The binder covers a stretch of β-strands and loops on a YwqK family antitoxin from Verrucomicrobiaceae. Aromatic and other nonpolar side chains share this surface with charged groups and exposed loop backbone. All structures and binding effects described here come from scoring modelled interfaces, with nothing measured.

Target sequence: MKQLLLATLTVLMMLTSCSKPKEVDYAKLKMVNNLLSDPDTKKPFTGISRDFHPDGKLKSEFPIKDGVFHGTVKEWYANGKPYAETEWVNGERTGRNMEWKESGEPYQERVYDKDRIVSEKKF

Starting minibinder, 67 residues: MVEVVREILRLIDENPGEALTAQSAFIIRRMIRRVEDEEDRERLFEALDELPLDELVDYLEELAREQ

A model of the two together, with the target as the first chain:
Amino acid sequence: MKQLLLATLTVLMMLTSCSKPKEVDYAKLKMVNNLLSDPDTKKPFTGISRDFHPDGKLKSEFPIKDGVFHGTVKEWYANGKPYAETEWVNGERTGRNMEWKESGEPYQERVYDKDRIVSEKKF
Amino acid sequence: MVEVVREILRLIDENPGEALTAQSAFIIRRMIRRVEDEEDRERLFEALDELPLDELVDYLEELAREQ
């Protein structure tokens, strides 16, 4: 029992050994052949890309896998309130999209299936 | 406006296909939001939404050539 627990902890520690997701300013990426790519290596980027308003506040956050949006793309107004949240799977909108007015009030909710709108609600 | 239009044309040229991908269209909308004049922005959004890619390119090229 102690030997098994120790081996399990050792394996878990190795599996949870951190490698931080790669991060890049969005302004540095280039879209080539429909893939967001590292300008130095020319290879498709995987990681988190961020863009900023002129005052330095977060404007957009892009989870990217192999050069395409994969995960929840988030955008904010300059006042810090949410602008939009959109679910992407392998470069296609799939799942929920939510948009807000600058006041912070909801504006529109959509559900996509591979870039096709399958439901829509305006507030 | 002409600077943003030229950036859009460069993106389309570097990303060939019969139609814009959803990702490319999303990126182009962010570029259009940088255009200062409201009327110009609305014309560009309308063109993006309504024109097939080849007609969109022709329209944007004409805009880039005007004074």
């Amino acid at each position: 029992m102690k030997q098994l627990l120790l081996a399990t902890l050792t394996v878990l520690m190795m599996l949870t050994s951190c490698s931080k997701p790669k991060e890049v300013d969005y302004a540095k990426l280039k879209m080539v052949n429909n893939l967001l790519s590292d300008p130095d290596t020319k290879k498709p980027f995987t990681g988190i890309s961020r863009d900023f308003h002129p005052d330095g506040k977060l404007k957009s956050e892009f989870p990217i896998k192999d050069g395409v949006f994969h995960g929840t793309v988030k955008e904010w107004y300059a006042n810090g309130k949410p602008y939009a949240e959109t679910e992407w799977v392998n470069g296609e909108r799939t799942g929920r999209n939510m948009e807000w007015k600058e006041s912070g009030e909801p504006y529109q909710e959509r559900v996509y299936d591979k870039d096709r709108i399958v439901s829509e609600k305006k507030f | 406006m002409v600077e943003v239009v030229r950036e859009i044309l460069r993106l389309i040229d570097e990303n060939p296909g019969e139609a814009l991908t959803a990702q490319s269209a999303f990126i182009i909308r962010r570029m259009i939001r940088r255009v200062e004049d409201e009327e110009d922005r609305e014309r560009l959004f309308e063109a993006l939404d309504e024109l097939p890619l080849d007609e969109l390119v022709d329209y944007l090229e004409e805009l880039a050539r005007e004074q």

The binder's second helix lies across the target's Phe62, Phe69, Trp88 and Glu75, while the preceding loop meets target residues Met31 to Asn34. Each round mutates the baseline, the best design so far, beginning with this one.

The first round makes Leu56→Tyr in the binder's fourth helix, where leucine has no lasting contact with the target. Predicted binding is much weaker. Tyrosine makes no lasting contact either, yet the binder docks differently, a result the contacts do not explain.

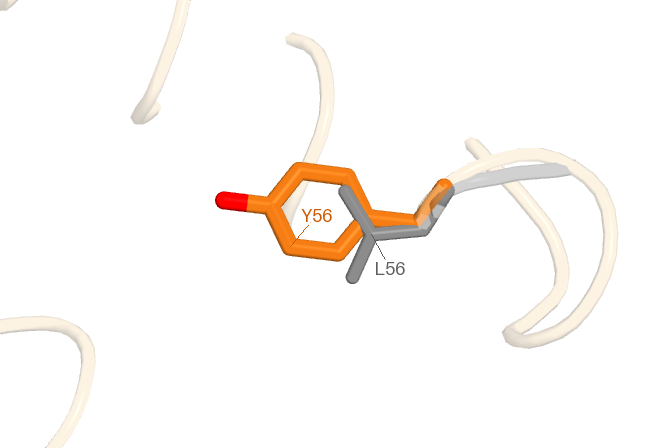
Leu56→Tyr, with the old binder overlaid on the new pose and no target residue near enough to draw; close-ups show old side chains in gray, new ones in orange and target residues in blue. The close-ups each come from a single predicted structure, whose polar contacts are dashed; the text goes by what most predictions agree on, which may be fewer bonds.

Next comes Asn15→Gln/Ala22→Val. The loop asparagine rests against target Met31 and Asn34 and hydrogen-bonds to the backbone of target Asn33 and Asn34; the alanine touches target Trp88. The pair is predicted to be very harmful, and no reliable binding mode emerges. Either larger side chain could disturb a close fit.

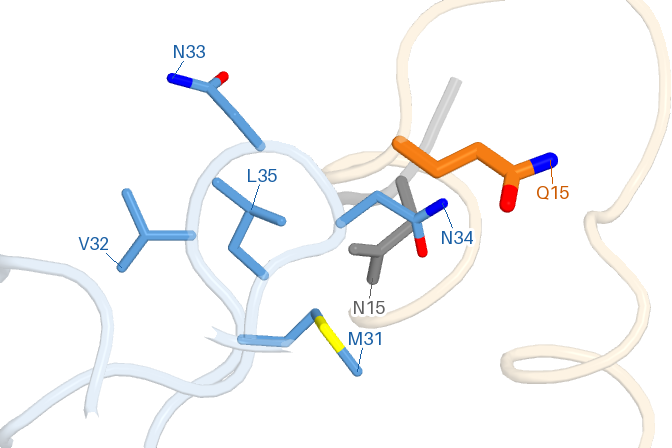
Asn15→Gln beside target residues Met31 to Leu35.

Gln23→Val replaces a second-helix glutamine that hydrogen-bonds to the backbone of target Gly67 and Phe69 and lies against Val68 and Phe69. The variant is a poorer predicted binder. It sits differently, with valine against target Phe62 and Glu75. Valine's side chain cannot hydrogen-bond, so an anchor has probably been lost.

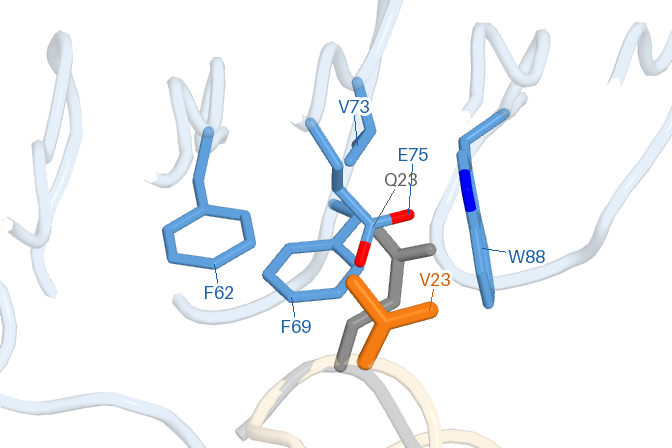
Gln23→Val near target Phe62, Phe69 and Glu75, with the old binder overlaid on the new pose.

Arg30→Asn shortens a second-helix residue that forms salt bridges with target Asp51 and Glu75 and touches Phe62, close to the like charge of Lys59. This design is inferior by the score. In an altered pose, asparagine hydrogen-bonds to target Asp115 and the Gly91 backbone. It may be too short and polar to cover Phe62.

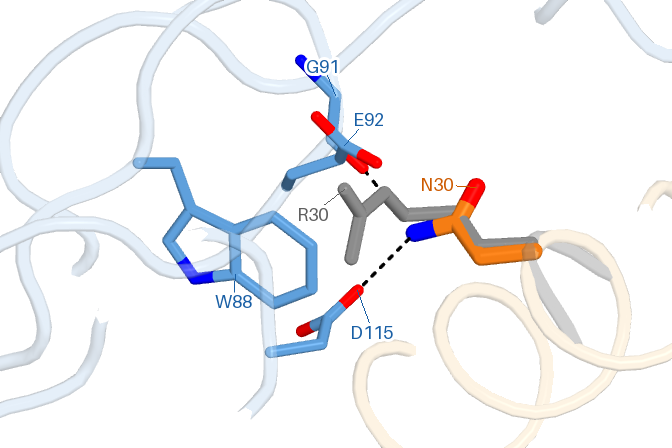
Arg30→Asn near target Gly91 and Asp115, with the old binder overlaid on the new pose.

Arg10→Glu reverses a first-helix charge that has no persistent target partner. The mutation is predicted to be helpful and enters the baseline. Glutamate only grazes target Lys30, but a negative charge plausibly suits that lysine's neighborhood better. Binder Ala22 also gains contact with target Asp115, and binder Phe26 with target Val73.

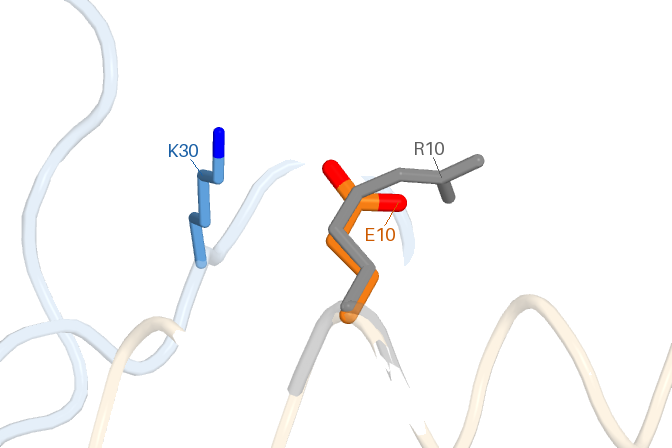
Arg10→Glu beside target Lys30.

Arg6→Glu/Leu56→Tyr alters two helical positions that lack stable target contacts. Predicted binding is essentially unchanged, and the baseline stays. Neither new residue engages the target, and binder Ala22 loses target Asp115. Tyr56 is evidently tolerated in this background, so its earlier penalty is no general rule.

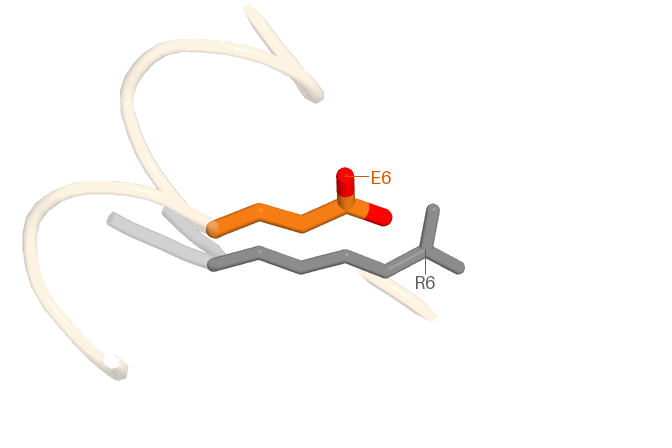
Arg6→Glu, with no target residue near enough to draw.

Phe26→Met removes the second-helix ring that nestles among target Phe62, Phe69, Val73, Glu75 and Trp88. The result is far inferior by the score, with no dependable pose. Methionine is also hydrophobic, but its flexible chain probably cannot replace a broad, flat ring among aromatic neighbors.

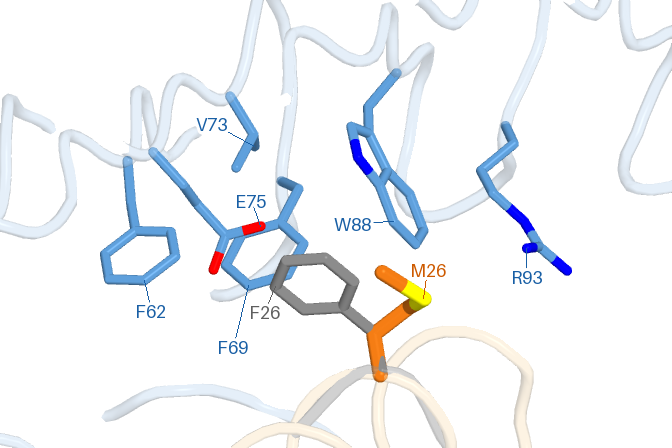
Phe26→Met among target Phe62, Phe69 and Trp88, with the variant overlaid on the earlier pose.

In Glu10→Ser/Ala22→Tyr, the outgoing glutamate brushes target Lys30, and the alanine touches target Trp88 and Asp115. Predicted binding becomes much weaker. Serine finds no partner, tyrosine retains only Asp115, and binder Glu14, Asn15 and Ile27 lose contacts along target Met31 to Asn33. Crowding at position 22 would fit both this round and the valine variant, although neither isolates it.

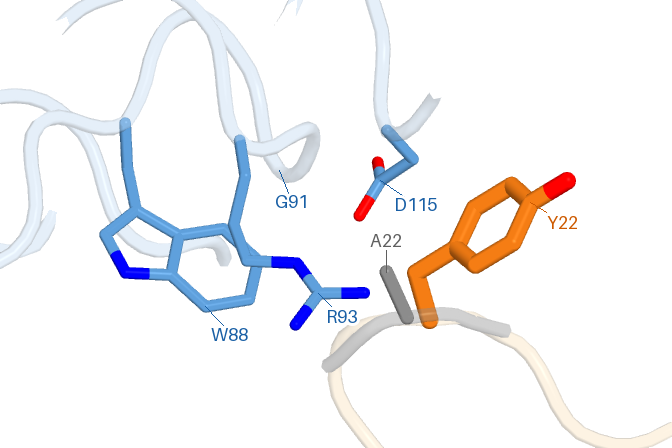
Ala22→Tyr near target Trp88 and Asp115.

Gln23→Tyr returns to the glutamine that bonds to the target's Gly67 and Phe69 backbone and now also touches Met31. It is predicted to be very harmful, leaving the binder's placement uncertain. Like valine, tyrosine lacks the amide that appears to suit this backbone, and it adds bulk.

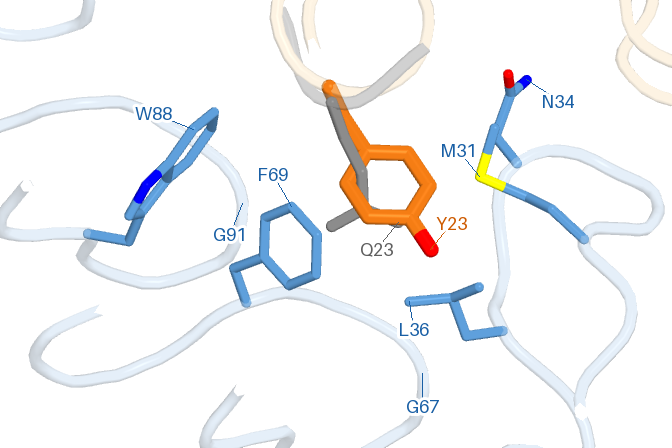
Gln23→Tyr near target Met31, Gly67 and Phe69, with the variant overlaid on the earlier pose.

Phe26→Met/Arg33→Met changes both the ring in the aromatic patch and a second-helix arginine that pairs with target Glu75 and lies against Tyr83, hydrogen-bonding to it. This is a far poorer predicted binder. Met26 contacts target Met31, Leu36 and Phe69, while Met33 merely skims target Asn34. Losing the ring was already costly alone, so the arginine's share is unclear.

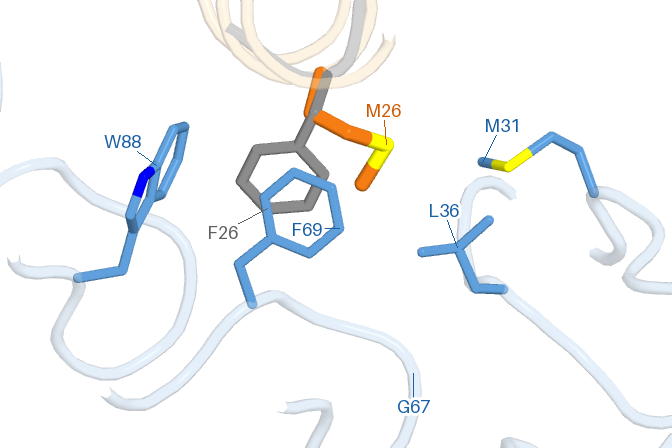
Phe26→Met near target Met31, Leu36 and Phe69, with the old binder overlaid on the new pose.

Asn15→Gln/Pro16→Tyr alters the loop, where asparagine bonds to the backbone of target Met31, Asn33 and Asn34 and proline lightly touches the latter two. The pair is predicted to be harmless but no improvement, and is not kept. Glutamine makes only slight contact, and binder Glu14 loses its salt bridge to target Lys30. A hydrogen bond from the Tyr16 backbone to target Asn34 may partly compensate.

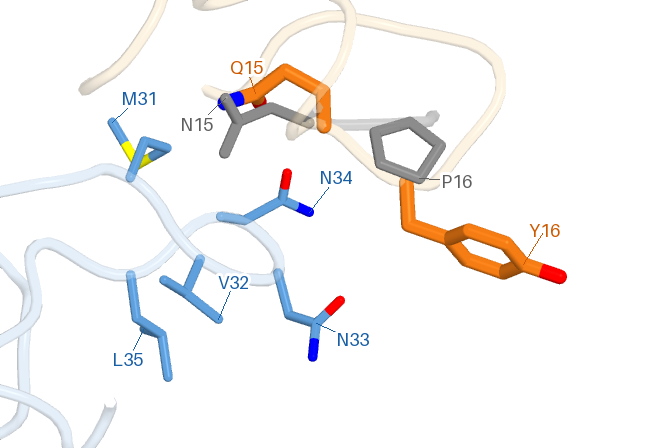
Asn15→Gln/Pro16→Tyr along target residues Met31 to Leu35.

Arg30→Lys keeps the charge of the arginine that reaches target Asp51, Glu75, Ser60 and Phe62. Predicted binding is far weaker, and no trustworthy pose is found. Charge alone is apparently insufficient: lysine lacks arginine's flat, multiply hydrogen-bonding tip, yet would still repel target Lys59.

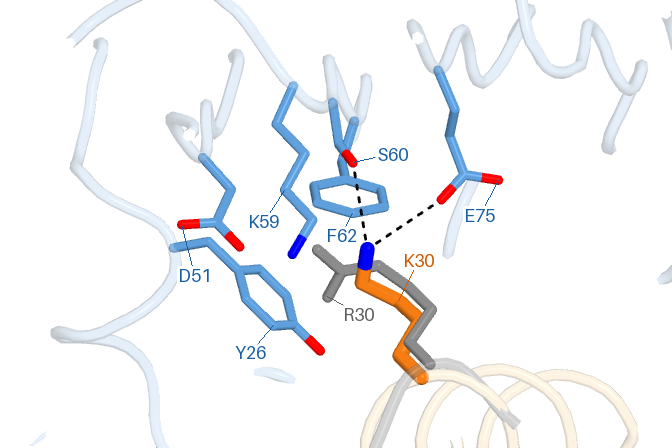
Arg30→Lys near target Asp51, Lys59, Phe62 and Glu75.

Arg33→Gln changes the partner of target Glu75 and Tyr83 on its own. The variant is much inferior by the score. The binder shifts, bringing glutamine against target Asn34. A shorter, neutral residue cannot form the salt bridge, which likely helps hold the helix in place.

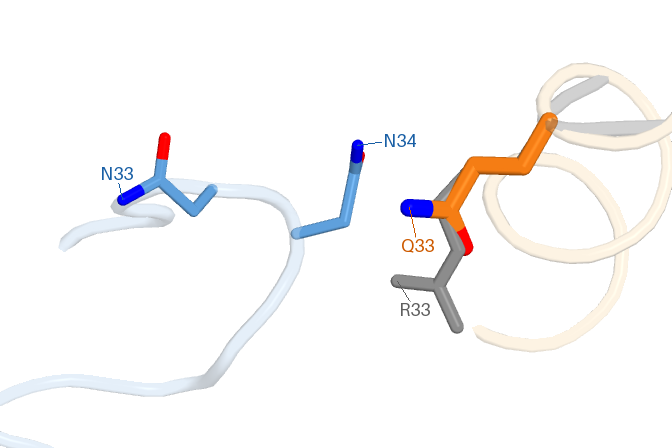
Arg33→Gln near target Asn33 and Asn34, with the old binder overlaid on the new pose.

Glu14→Arg replaces a first-helix residue that pairs with target Lys30 and shares a backbone hydrogen bond with target Asn33. The reversal is predicted to be very harmful. The binder relocates, and arginine meets target Glu99 and Tyr107. Repulsion from Lys30 probably disfavors the original placement.

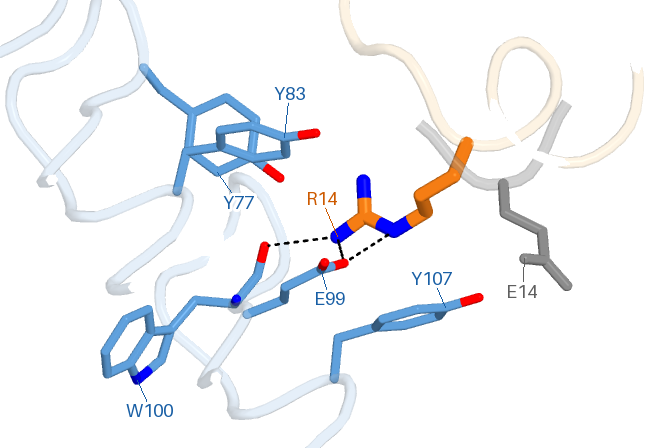
Glu14→Arg near target Glu99 and Tyr107, with the old binder overlaid on the new pose.

Asn15→His/Thr21→Ser changes the asparagine bonded to the target's Met31 to Asn34 backbone and a loop threonine resting on target Asn34. A much poorer predicted binder results. In a different pose, histidine just reaches target Glu99 and serine has no regular partner. The loop seems to lose its grip, though the two effects cannot be separated.

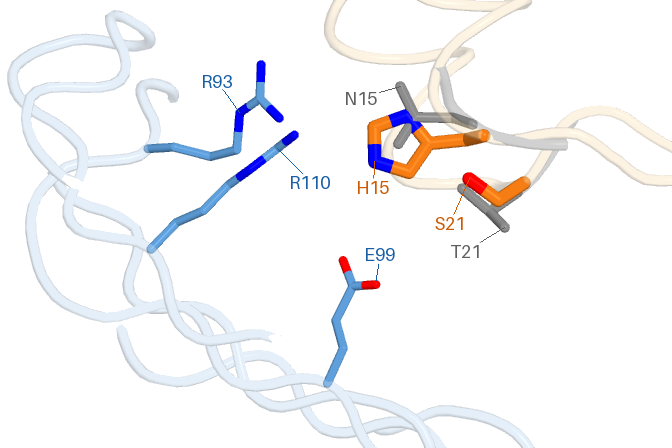
Asn15→His/Thr21→Ser near target Arg93, Glu99 and Arg110, with the old binder overlaid on the new pose.

Arg30→Met/Arg34→Glu removes two second-helix arginines, the first bridging target Asp51 and Glu75 beside Phe62 and Lys59, the second without a lasting contact. Predicted binding is stronger, and both mutations join the baseline. Met30 keeps the Phe62 contact and Glu34 forms a salt bridge with target Lys59, while binder Glu14 trades target Lys30 for other nearby contacts. Turning repulsion at Lys59 into attraction while still covering Phe62 may outweigh the lost salt bridges, but neither mutation is tested alone.

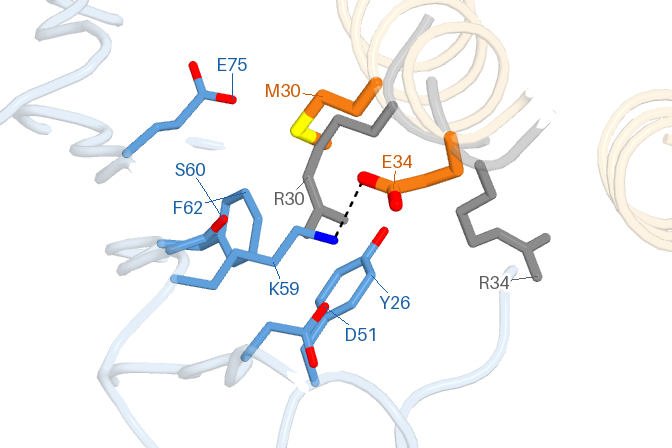
Arg30→Met/Arg34→Glu near target Asp51, Lys59, Phe62 and Glu75.

Ser24→Ala removes a second-helix hydroxyl that hydrogen-bonds to target Asn34. The design is superior by the score and becomes the baseline. Alanine lightly touches target Met31 and Asn34, binder Glu14 regains target Lys30, and binder Asn15 again bonds to the target's Met31 backbone. Alanine favors helices and may let the neighboring loop settle more closely.

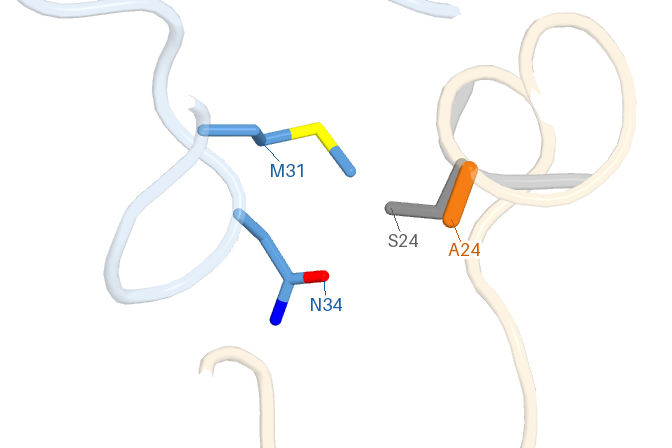
Ser24→Ala beside target Met31 and Asn34.

The best design overall carries Arg10→Glu/Ser24→Ala/Arg30→Met/Arg34→Glu. It is a far better predicted binder than the starting design, and its interface is modelled with confidence.

Final sequence: MVEVVREILELIDENPGEALTAQAAFIIRMMIREVEDEEDRERLFEALDELPLDELVDYLEELAREQ

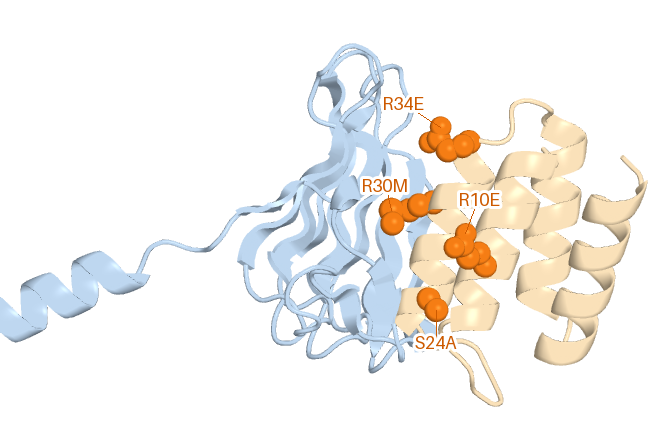
The final complex, with the target in pale blue, the binder in pale orange and the side chains that differ from the start as orange spheres.

For this target, the predictions favor an aromatic ring at binder position 26, against target Phe69, Val73 and Trp88, with polar anchors around it. Binder Gln23 supplies an amide to the target's Gly67 and Phe69 backbone, and Arg33 engages target Glu75 and Tyr83. Binder Asn15 follows the backbone from target Met31 to Asn34, although Gln15 with Tyr16 is tolerated.

They also favor acids near the target's lysines: binder Glu10 and Glu14 toward Lys30, and Glu34 toward Lys59, the last in company with a nonpolar Met30 on target Phe62. Alanine suits binder position 24 and remains the safest choice at 22. The changes to avoid are a positive charge at 14, methionine at 26, valine or tyrosine at 23, loss of the arginine at 33, and lone swaps to asparagine or lysine at 30.